The antibody Fv considered here covers a patch of loops and helices on a carrier domain-containing protein from Pseudomonadota. Its heavy chain lies over a stretch bearing acidic side chains, while its light chain meets a more hydrophobic, largely helical surface.

Target sequence: MGDTEISLATLWAELLNVDRVGRHDHFFELGGHSLLAVSLIGRLRQEGIDANVKALFEQPTLWEYAEITERMEMVL

Starting Fv: VH: QVQLQETGGGLVQPGASMKLSCKASGFSIGERMLYWVRQRPGQGLEWVAWISSKYSGTDYNDKVKGRATITRDTSSNTAYLQMSSLTSEDTAVYYCARGPGMLKYWGQGTTVTVSS VL: DIVLTQTPLTLPVSPGQRATISCRASQSLLIEDLYMLQWYQQKPGQPPKLLVYWADELASGVPARFSGSGSGTDFTLTIHPVEPEDFATYFCQQSLNSGPTFGGGTKLEIK

The predicted pose of the binder on its target:
Amino acid sequence: MGDTEISLATLWAELLNVDRVGRHDHFFELGGHSLLAVSLIGRLRQEGIDANVKALFEQPTLWEYAEITERMEMVL
Amino acid sequence: QVQLQETGGGLVQPGASMKLSCKASGFSIGERMLYWVRQRPGQGLEWVAWISSKYSGTDYNDKVKGRATITRDTSSNTAYLQMSSLTSEDTAVYYCARGPGMLKYWGQGTTVTVSS
Amino acid sequence: DIVLTQTPLTLPVSPGQRATISCRASQSLLIEDLYMLQWYQQKPGQPPKLLVYWADELASGVPARFSGSGSGTDFTLTIHPVEPEDFATYFCQQSLNSGPTFGGGTKLEIK
């Protein structure tokens, strides 16, 4: 699990109110919803990551979204 | 093939408790988010509760908070809705449905009638 | 709670005609470029069946005569042409927050 994946796992666990998030866990199956996804994006944008919610709907597992987030970091 | 089947409905007296079951097939109930949705006589659908995948997070409609509990048993692949202090306002068809968000898979429903 | 108001309550139409059913939300359902609004069909004695998600995306296996549209707070489901099997009750539903809410329903009846 890469550094981006670990950081996202920590943030997802906080937002979803769970002890941990595994790399194959699905944001919305763990109880996420659209407004919570907006909160996630807001937290990521505070860290300089230009993320979006649509990408989370399309690639909702931790490892998939971490891969997208890594690409968005490179753009910045 | 994904299927959901509710059981446990029937006639109950006001103030009593009930426990409804939702047997799943075609998927593991521990890996998917599951909802209870009820339909009172008339036209309205009303969300009751959900249970999240894996870690069993839950949330409840305010109308049932404090008297409803959603659980699951992965060994029997069955989810449960337990409610206490039933009133005539709880008379409805109770469905289980698979989320998240949009509800593509529904059971056939089980009818609960609360009468004095 | 997000309130969804459907109109009309009852819609009489003849087979072959166009039916238009409206759903108004008490707040915007927009998340970026997606609207968190679904449509369901329900026939007597049956559970709801998903027809449309995210306002305008047709669920798998749903005939092309169904379409959804709308923006912000105002959404429509259109059936054209209406077929005999389409006489049923239709519900909108929002998926913006943790607790989904449903519209009160529109009963499509044969004229």

Numbering is sequential along each chain. Each step mutates the best design so far, called the parent. Every structure, and every gain, loss or unchanged result, is a computational estimate rather than a measurement.

## Step 1: CDR-H2 and CDR-L3

Heavy-chain W50H is combined with light-chain N97S/S98L. The tryptophan rests on target G31, the asparagine grazes target H33 and L35, and the serine grazes H33. The modelled interface deteriorates sharply. Light-chain L98 now lies against target H33, but heavy-chain H50 makes no lasting contact, and light-chain L96 loses its backbone hydrogen bond with target S34. The losses probably outweigh the added packing, and the starting design remains the parent.

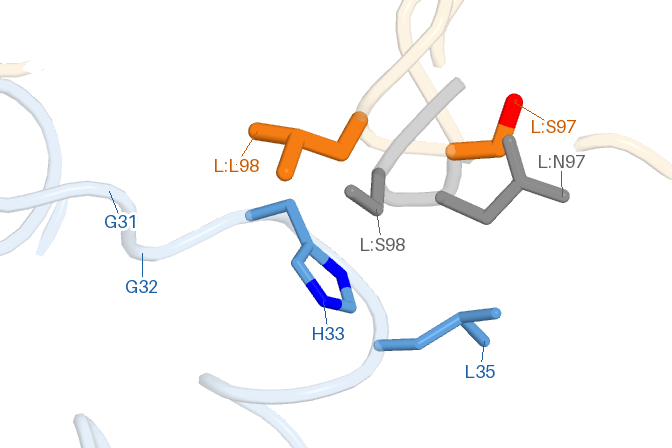
Light-chain N97S/S98L near target G31, H33 and L35, with old side chains gray, new ones orange and target residues blue. Only one of the repeated predictions is pictured each time, with dashes for its possible hydrogen bonds; a bond that most other predictions lack is treated as absent in the text.

## Step 2: Two serines

The mutations are heavy-chain S53A and light-chain S98N. The first serine contacts target E29 and hydrogen-bonds to its backbone; the second only brushes target H33. This variant is predicted to bind more tightly and becomes the parent. Heavy-chain A53 gives up the hydroxyl's bond but keeps the main-chain one. Light-chain N98 hydrogen-bonds to the backbone of target G31 and, along with light-chain N97, settles against target H33. The longer reach of the amide plausibly helps, even though heavy-chain M33 and W50 lose contact with target G31.

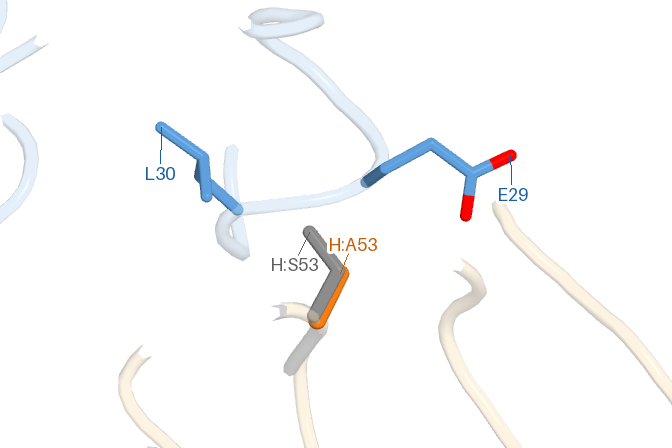
Heavy-chain S53A beside target E29 and L30.

## Step 3: Two glycines and a leucine

Heavy-chain G57K/G101L replaces glycines with no stable contacts, and light-chain L34I alters a residue lying on target K54 and F57. Predicted binding is essentially unchanged, so the parent stays. Heavy-chain K57 reaches target V18 and the N17 backbone, heavy-chain L101 meets target F28, H33 and F57, and light-chain I34 keeps the leucine's partners. The contacts do not explain why no gain follows.

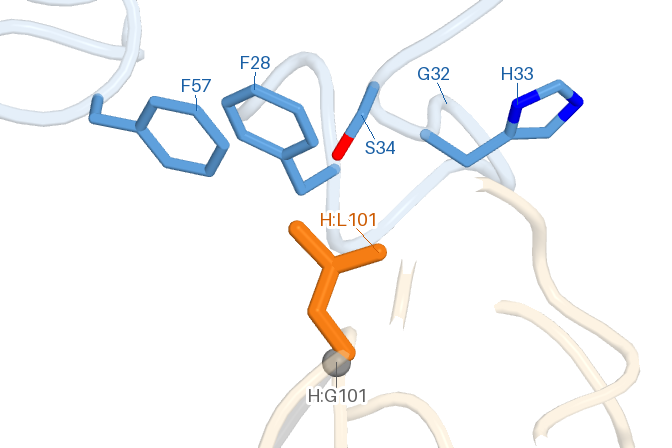
Heavy-chain G101L with target F28, H33 and F57.

## Step 4: A methionine and two threonines

Heavy-chain L34M/S52T accompanies light-chain N97T. The leucine has no steady partner, the serine touches target L30, and the asparagine touches target H33. The modelled interface neither improves nor deteriorates, and the mutations are set aside. Heavy-chain T52 adds contact with target G31 and light-chain T97 with target L35, apparently too little to matter here.

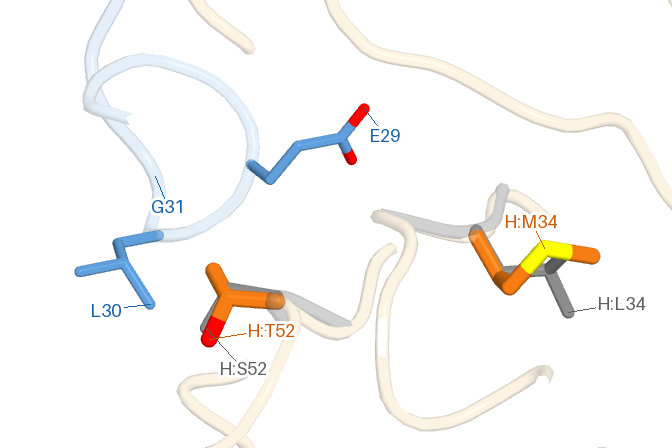
Heavy-chain L34M/S52T with target E29, L30 and G31.

## Step 5: Charge in CDR-H2

Heavy-chain A53E/K54N changes the alanine bonded to the backbone of target E29 and the lysine that forms a salt bridge with target D25. By the model, the variant is far less likely to bind. No reliable placement on the target emerges. Removing a positive charge and adding a negative one beside these acidic residues probably causes repulsion.

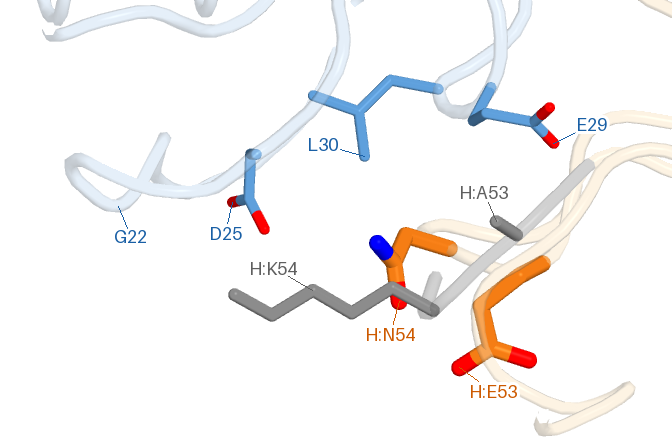
Heavy-chain A53E/K54N with target D25, E29 and L30.

## Step 6: A tyrosine and a glutamate

Heavy-chain Y55F is paired with light-chain E32P. The tyrosine lies against target V18, R20 and L30 and hydrogen-bonds to the R20 backbone. The glutamate contacts target N52 and V53 and bonds to the backbone of V53 and K54. The pair is expected to hurt greatly. Heavy-chain F55 retains only target V18 and L30, while light-chain P32 skims target V38 and V53. Neither new side chain can hydrogen-bond, a likely cause of the decline.

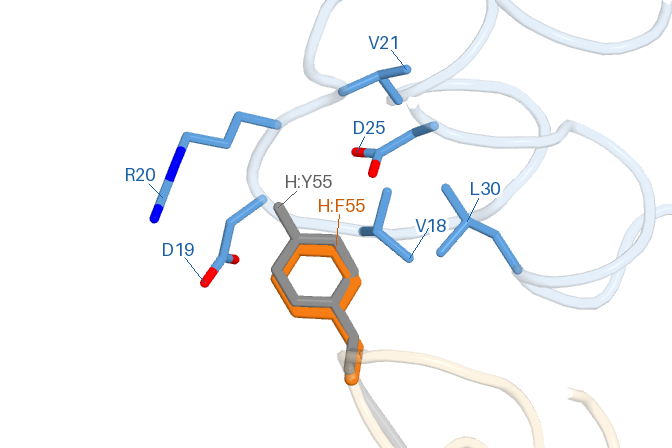
Heavy-chain Y55F among target V18, R20 and L30.

## Step 7: Branched side chains

Heavy-chain P100I joins light-chain E32I/N97V. The proline sits on target F28 and E29, the glutamate holds the backbone of target V53 and K54, and the asparagine meets target H33. Much weaker binding is predicted. Heavy-chain I100 keeps the proline's partners, light-chain V97 shifts to target L35, and light-chain I32 merely rests on target V53. As in step 6, losing the glutamate's hydrogen bonds may be costly.

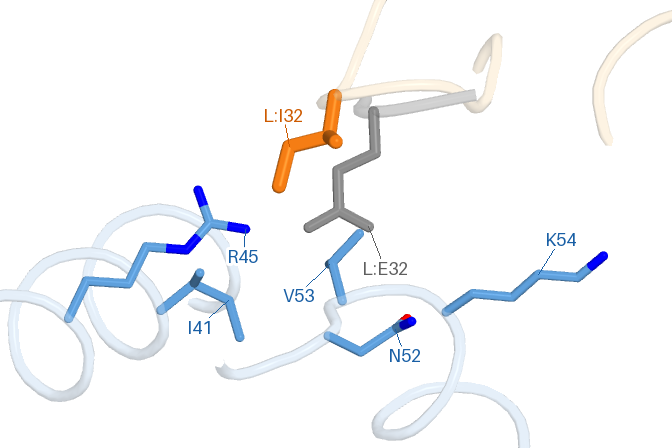
Light-chain E32I near target N52, V53 and K54.

## Step 8: Leucine and methionine

Heavy-chain Y55L removes the ring from target V18, R20 and L30, and light-chain L34M lengthens the side chain on target K54 and F57. The modelled interface deteriorates. The methionine adds target V53, but the new leucine holds no stable contact. Heavy-chain S56 picks up target V18 and the L30 backbone, seemingly an incomplete substitute for the tyrosine.

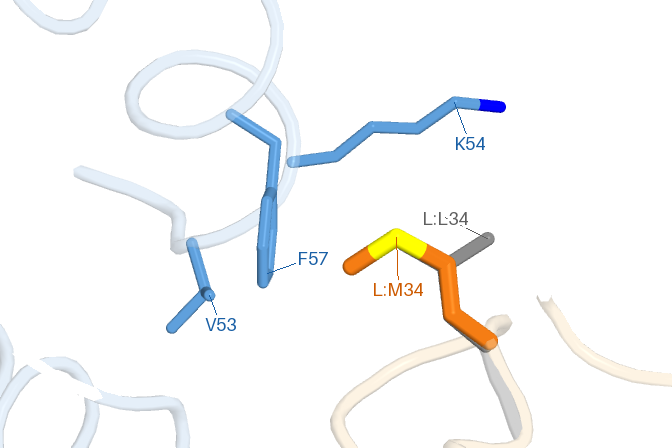
Light-chain L34M with target V53, K54 and F57.

## Step 9: Aspartate and threonine

Heavy-chain Y55D replaces the same tyrosine, while light-chain N98T replaces the amide on target G31 and H33. This design is predicted to bind much more weakly. The aspartate finds no lasting partner, and the threonine keeps target H33 without bonding to G31. Both side chains are probably too short to preserve the old hydrogen bonds.

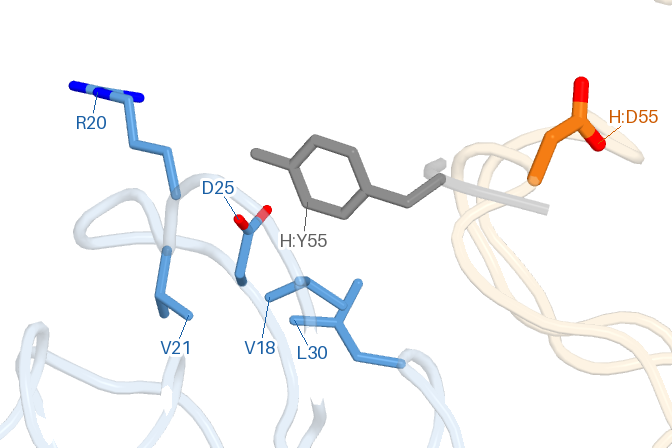
Heavy-chain Y55D with target V18, R20, D25 and L30.

## Step 10: Larger side chains

Heavy-chain K54R comes with light-chain I31F/N98H. The lysine pairs with target D25, the isoleucine nestles among target S34, V38 and V53, and the asparagine bonds to target G31. Binding becomes much less likely, by the model. The complex is too uncertain to assign contacts, although crowding by the larger residues is plausible.

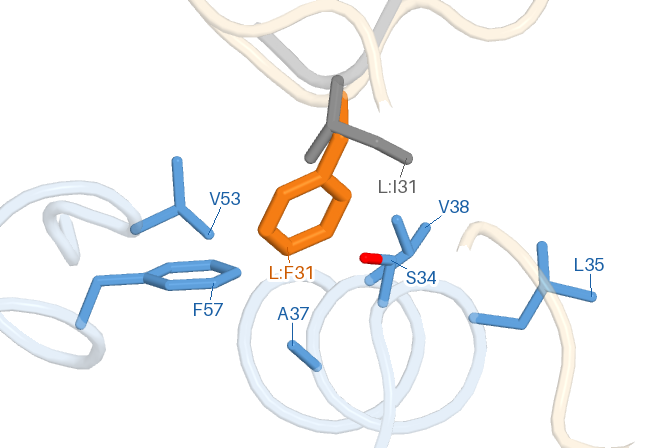
Light-chain I31F with target S34, V38 and V53.

## Step 11: CDR-H1, CDR-H2 and CDR-L3

Heavy-chain R32H/S52T is combined with light-chain P100I. The arginine forms a salt bridge with target E29, the serine touches target L30, and the proline has no steady contact. The modelled interface improves, and this variant becomes the parent. Heavy-chain H32 both hydrogen-bonds to and lies against target E29, heavy-chain T52 extends to target G31, and light-chain I100 still has no partner. A close-fitting neutral partner may suit target E29 as well as a charged one does. The credit cannot be divided, though the same threonine brought no net gain with its companions in step 4.

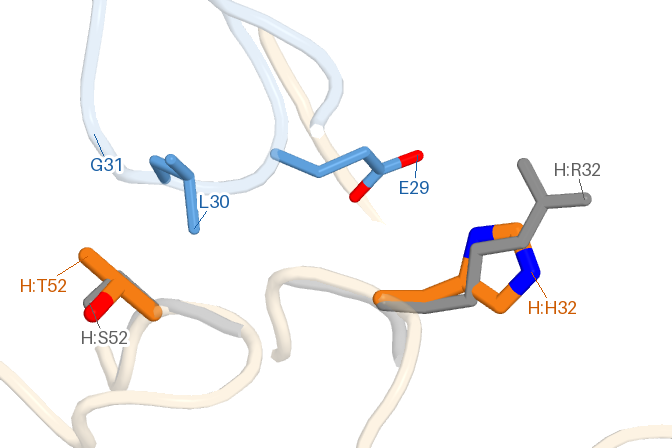
Heavy-chain R32H/S52T beside target E29, L30 and G31.

## Step 12: CDR-H1, CDR-H3 and CDR-L3

The mutations are heavy-chain M33R/K104G and light-chain N97L. The methionine's backbone bonds to target E29, the lysine has no stable contact, and the asparagine touches target H33. Together they are expected to hurt severely. With no dependable structure the cause is unclear, but an arginine placed near target E29 evidently does not guarantee a gain.

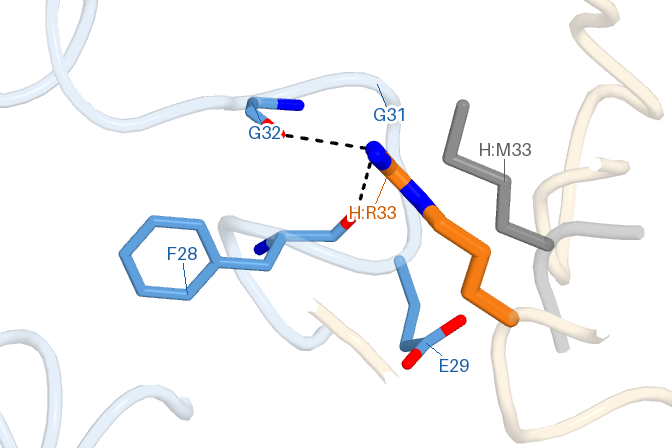
Heavy-chain M33R with target F28, E29 and G31.

## Step 13: Smaller side chains

Heavy-chain Y55G deletes the side chain on target V18, R20 and L30, and light-chain I31V shortens the one on target S34, V38 and V53. The variant is predicted to bind more weakly. The glycine holds none of the tyrosine's contacts, and the valine no longer reaches target V38. A new salt bridge between light-chain E32 and target R45 appears insufficient to offset the lost packing.

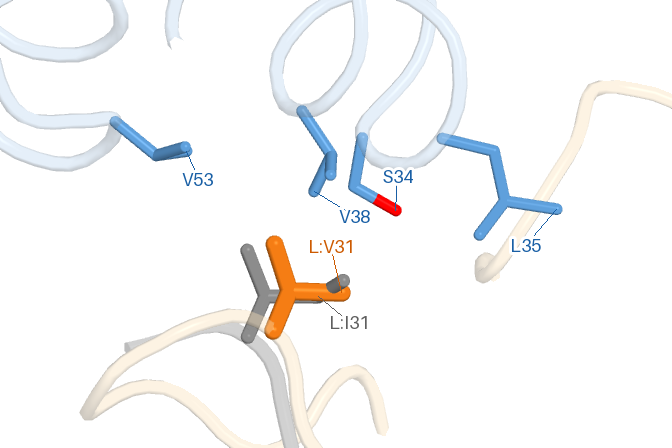
Light-chain I31V near target S34, V38 and V53.

## Step 14: Tyrosines in both chains

Heavy-chain Y55G, again removing the ring from target V18, R20 and L30, now accompanies light-chain S95A/N97Y. The serine grazes target S34 and the asparagine contacts target H33. The modelled interface deteriorates greatly. The glycine is unengaged, the alanine still grazes target S34, and light-chain Y97 moves to target L35. Heavy-chain T52 also loses target G31, suggesting a wider loosening of CDR-H2.

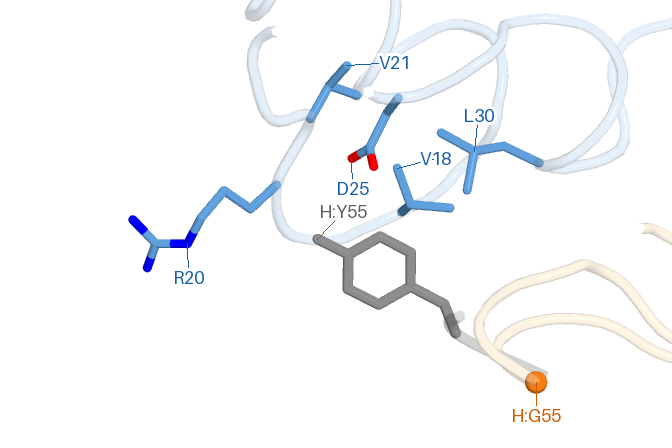
Heavy-chain Y55G with target V18, R20 and L30.

## Step 15: Polar residues in the light chain

Light-chain I31N/L96S replaces the isoleucine on target S34, V38 and V53 and the leucine that meets target L35 through both side chain and backbone. The model makes binding far less likely and yields no trustworthy arrangement. Small polar residues presumably cover this hydrophobic surface poorly.

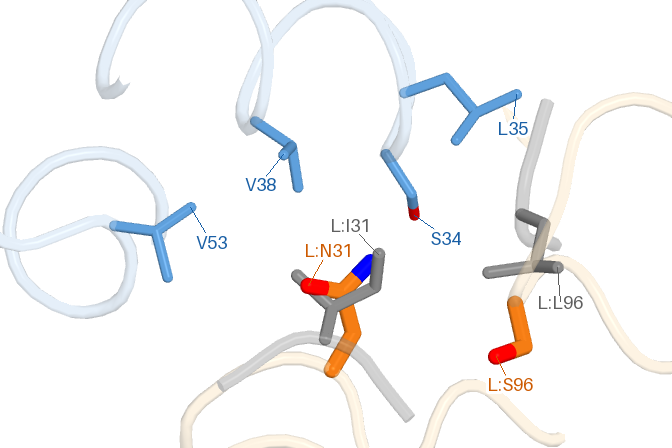
Light-chain I31N/L96S with target S34, L35, V38 and V53.

## Step 16: Exchanging polarity

In light-chain L34S/N98V, the leucine on target K54 and F57 turns polar, and the asparagine on target G31 and H33 turns nonpolar. Predicted binding is much weaker. The Fv's position is uncertain, but serine would offer the aromatic ring little surface, and a valine side chain cannot hydrogen-bond.

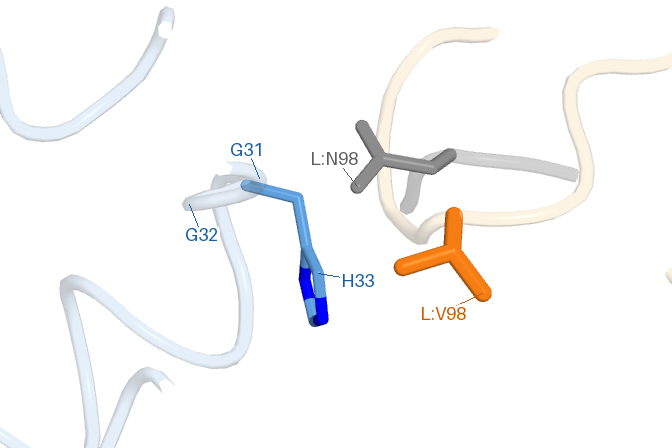
Light-chain N98V with target G31, G32 and H33.

## Step 17: A lysine and two aromatics

Heavy-chain H32K/T52W joins light-chain M36Y. The histidine bonds to target E29, the threonine touches target L30 and G31, and the methionine lies against target S34 and F57. These mutations are expected to hurt substantially. No new contacts can be trusted, though the bulky rings may not fit where smaller side chains sit.

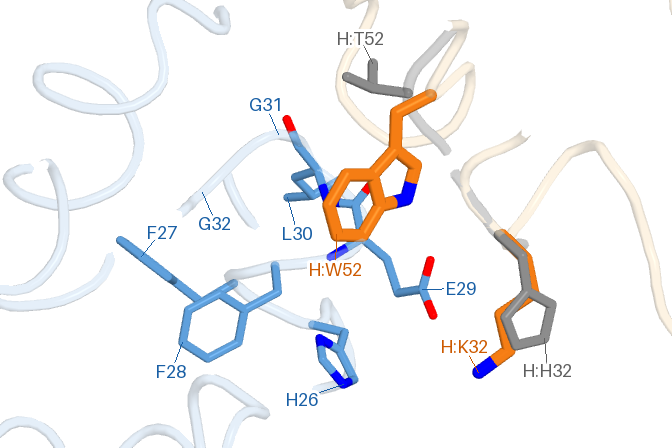
Heavy-chain H32K/T52W, laid onto the parent's pose, with target E29, L30 and G31.

## Step 18: CDR-L1 and CDR-L3

Light-chain M36Y/N98S changes the methionine on target S34 and F57 and the asparagine on target G31 and H33. The design is far less likely to bind, by the model, and has no well-defined position on the target. The starting Fv does form a modelled interface with light-chain S98, so suspicion falls on the rigid tyrosine, although it is never tested alone.

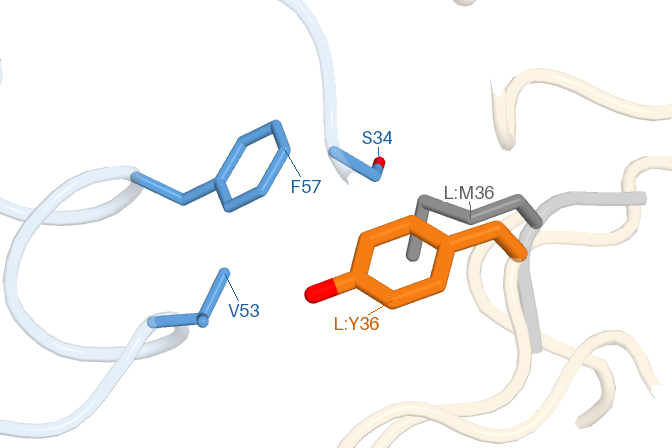
Light-chain M36Y with target S34, V53 and F57.

## The resulting design

The best design comes from step 11 and carries heavy-chain R32H/S52T/S53A and light-chain S98N/P100I. It is predicted to bind much more tightly than the starting Fv, through a confidently modelled interface.

Final Fv: VH: QVQLQETGGGLVQPGASMKLSCKASGFSIGEHMLYWVRQRPGQGLEWVAWITAKYSGTDYNDKVKGRATITRDTSSNTAYLQMSSLTSEDTAVYYCARGPGMLKYWGQGTTVTVSS VL: DIVLTQTPLTLPVSPGQRATISCRASQSLLIEDLYMLQWYQQKPGQPPKLLVYWADELASGVPARFSGSGSGTDFTLTIHPVEPEDFATYFCQQSLNNGITFGGGTKLEIK

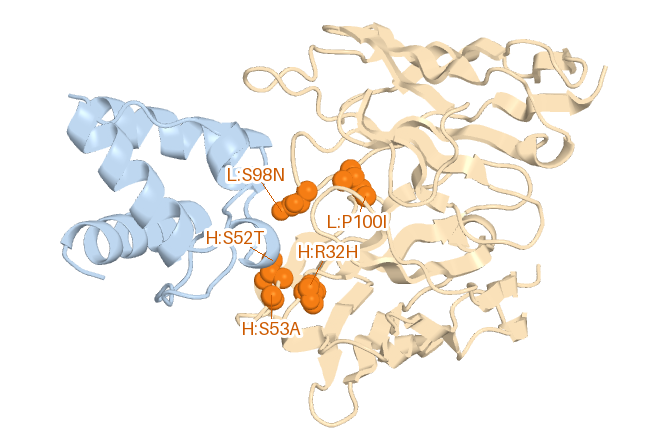
The whole final complex, with the target pale blue, the Fv pale orange and side chains that differ from the start as orange spheres.

On the heavy chain, the predictions favor partners for the target's acidic stretch: a positive K54 for target D25 and a hydrogen-bonding H32 for target E29. Heavy-chain M33 and A53 also hold that glutamate residue through their backbones, with P100 packed alongside, while a compact heavy-chain T52 fits against target L30 and G31. Heavy-chain Y55 supplies both a ring for target V18, R20 and L30 and a hydroxyl for the R20 backbone; every variant lacking it fares worse.

On the light chain, they favor aliphatic or flexible hydrophobic side chains at I31, L34, M36 and L96, which with light-chain W54 cover target L35, V38, V53 and F57. Polar side chains belong where they can reach the target's backbone, as light-chain E32 does at target V53 and K54 and light-chain N98 does at target G31.

The predictions disfavor negative charge near target D25 and E29, polar residues on the hydrophobic patch, loss of the bonds made by light-chain E32 and N98, and large rings at heavy-chain position 52 or light-chain positions 31 and 36. Extra contacts alone need not help. Because every step combines mutations, these preferences at single positions remain inferences.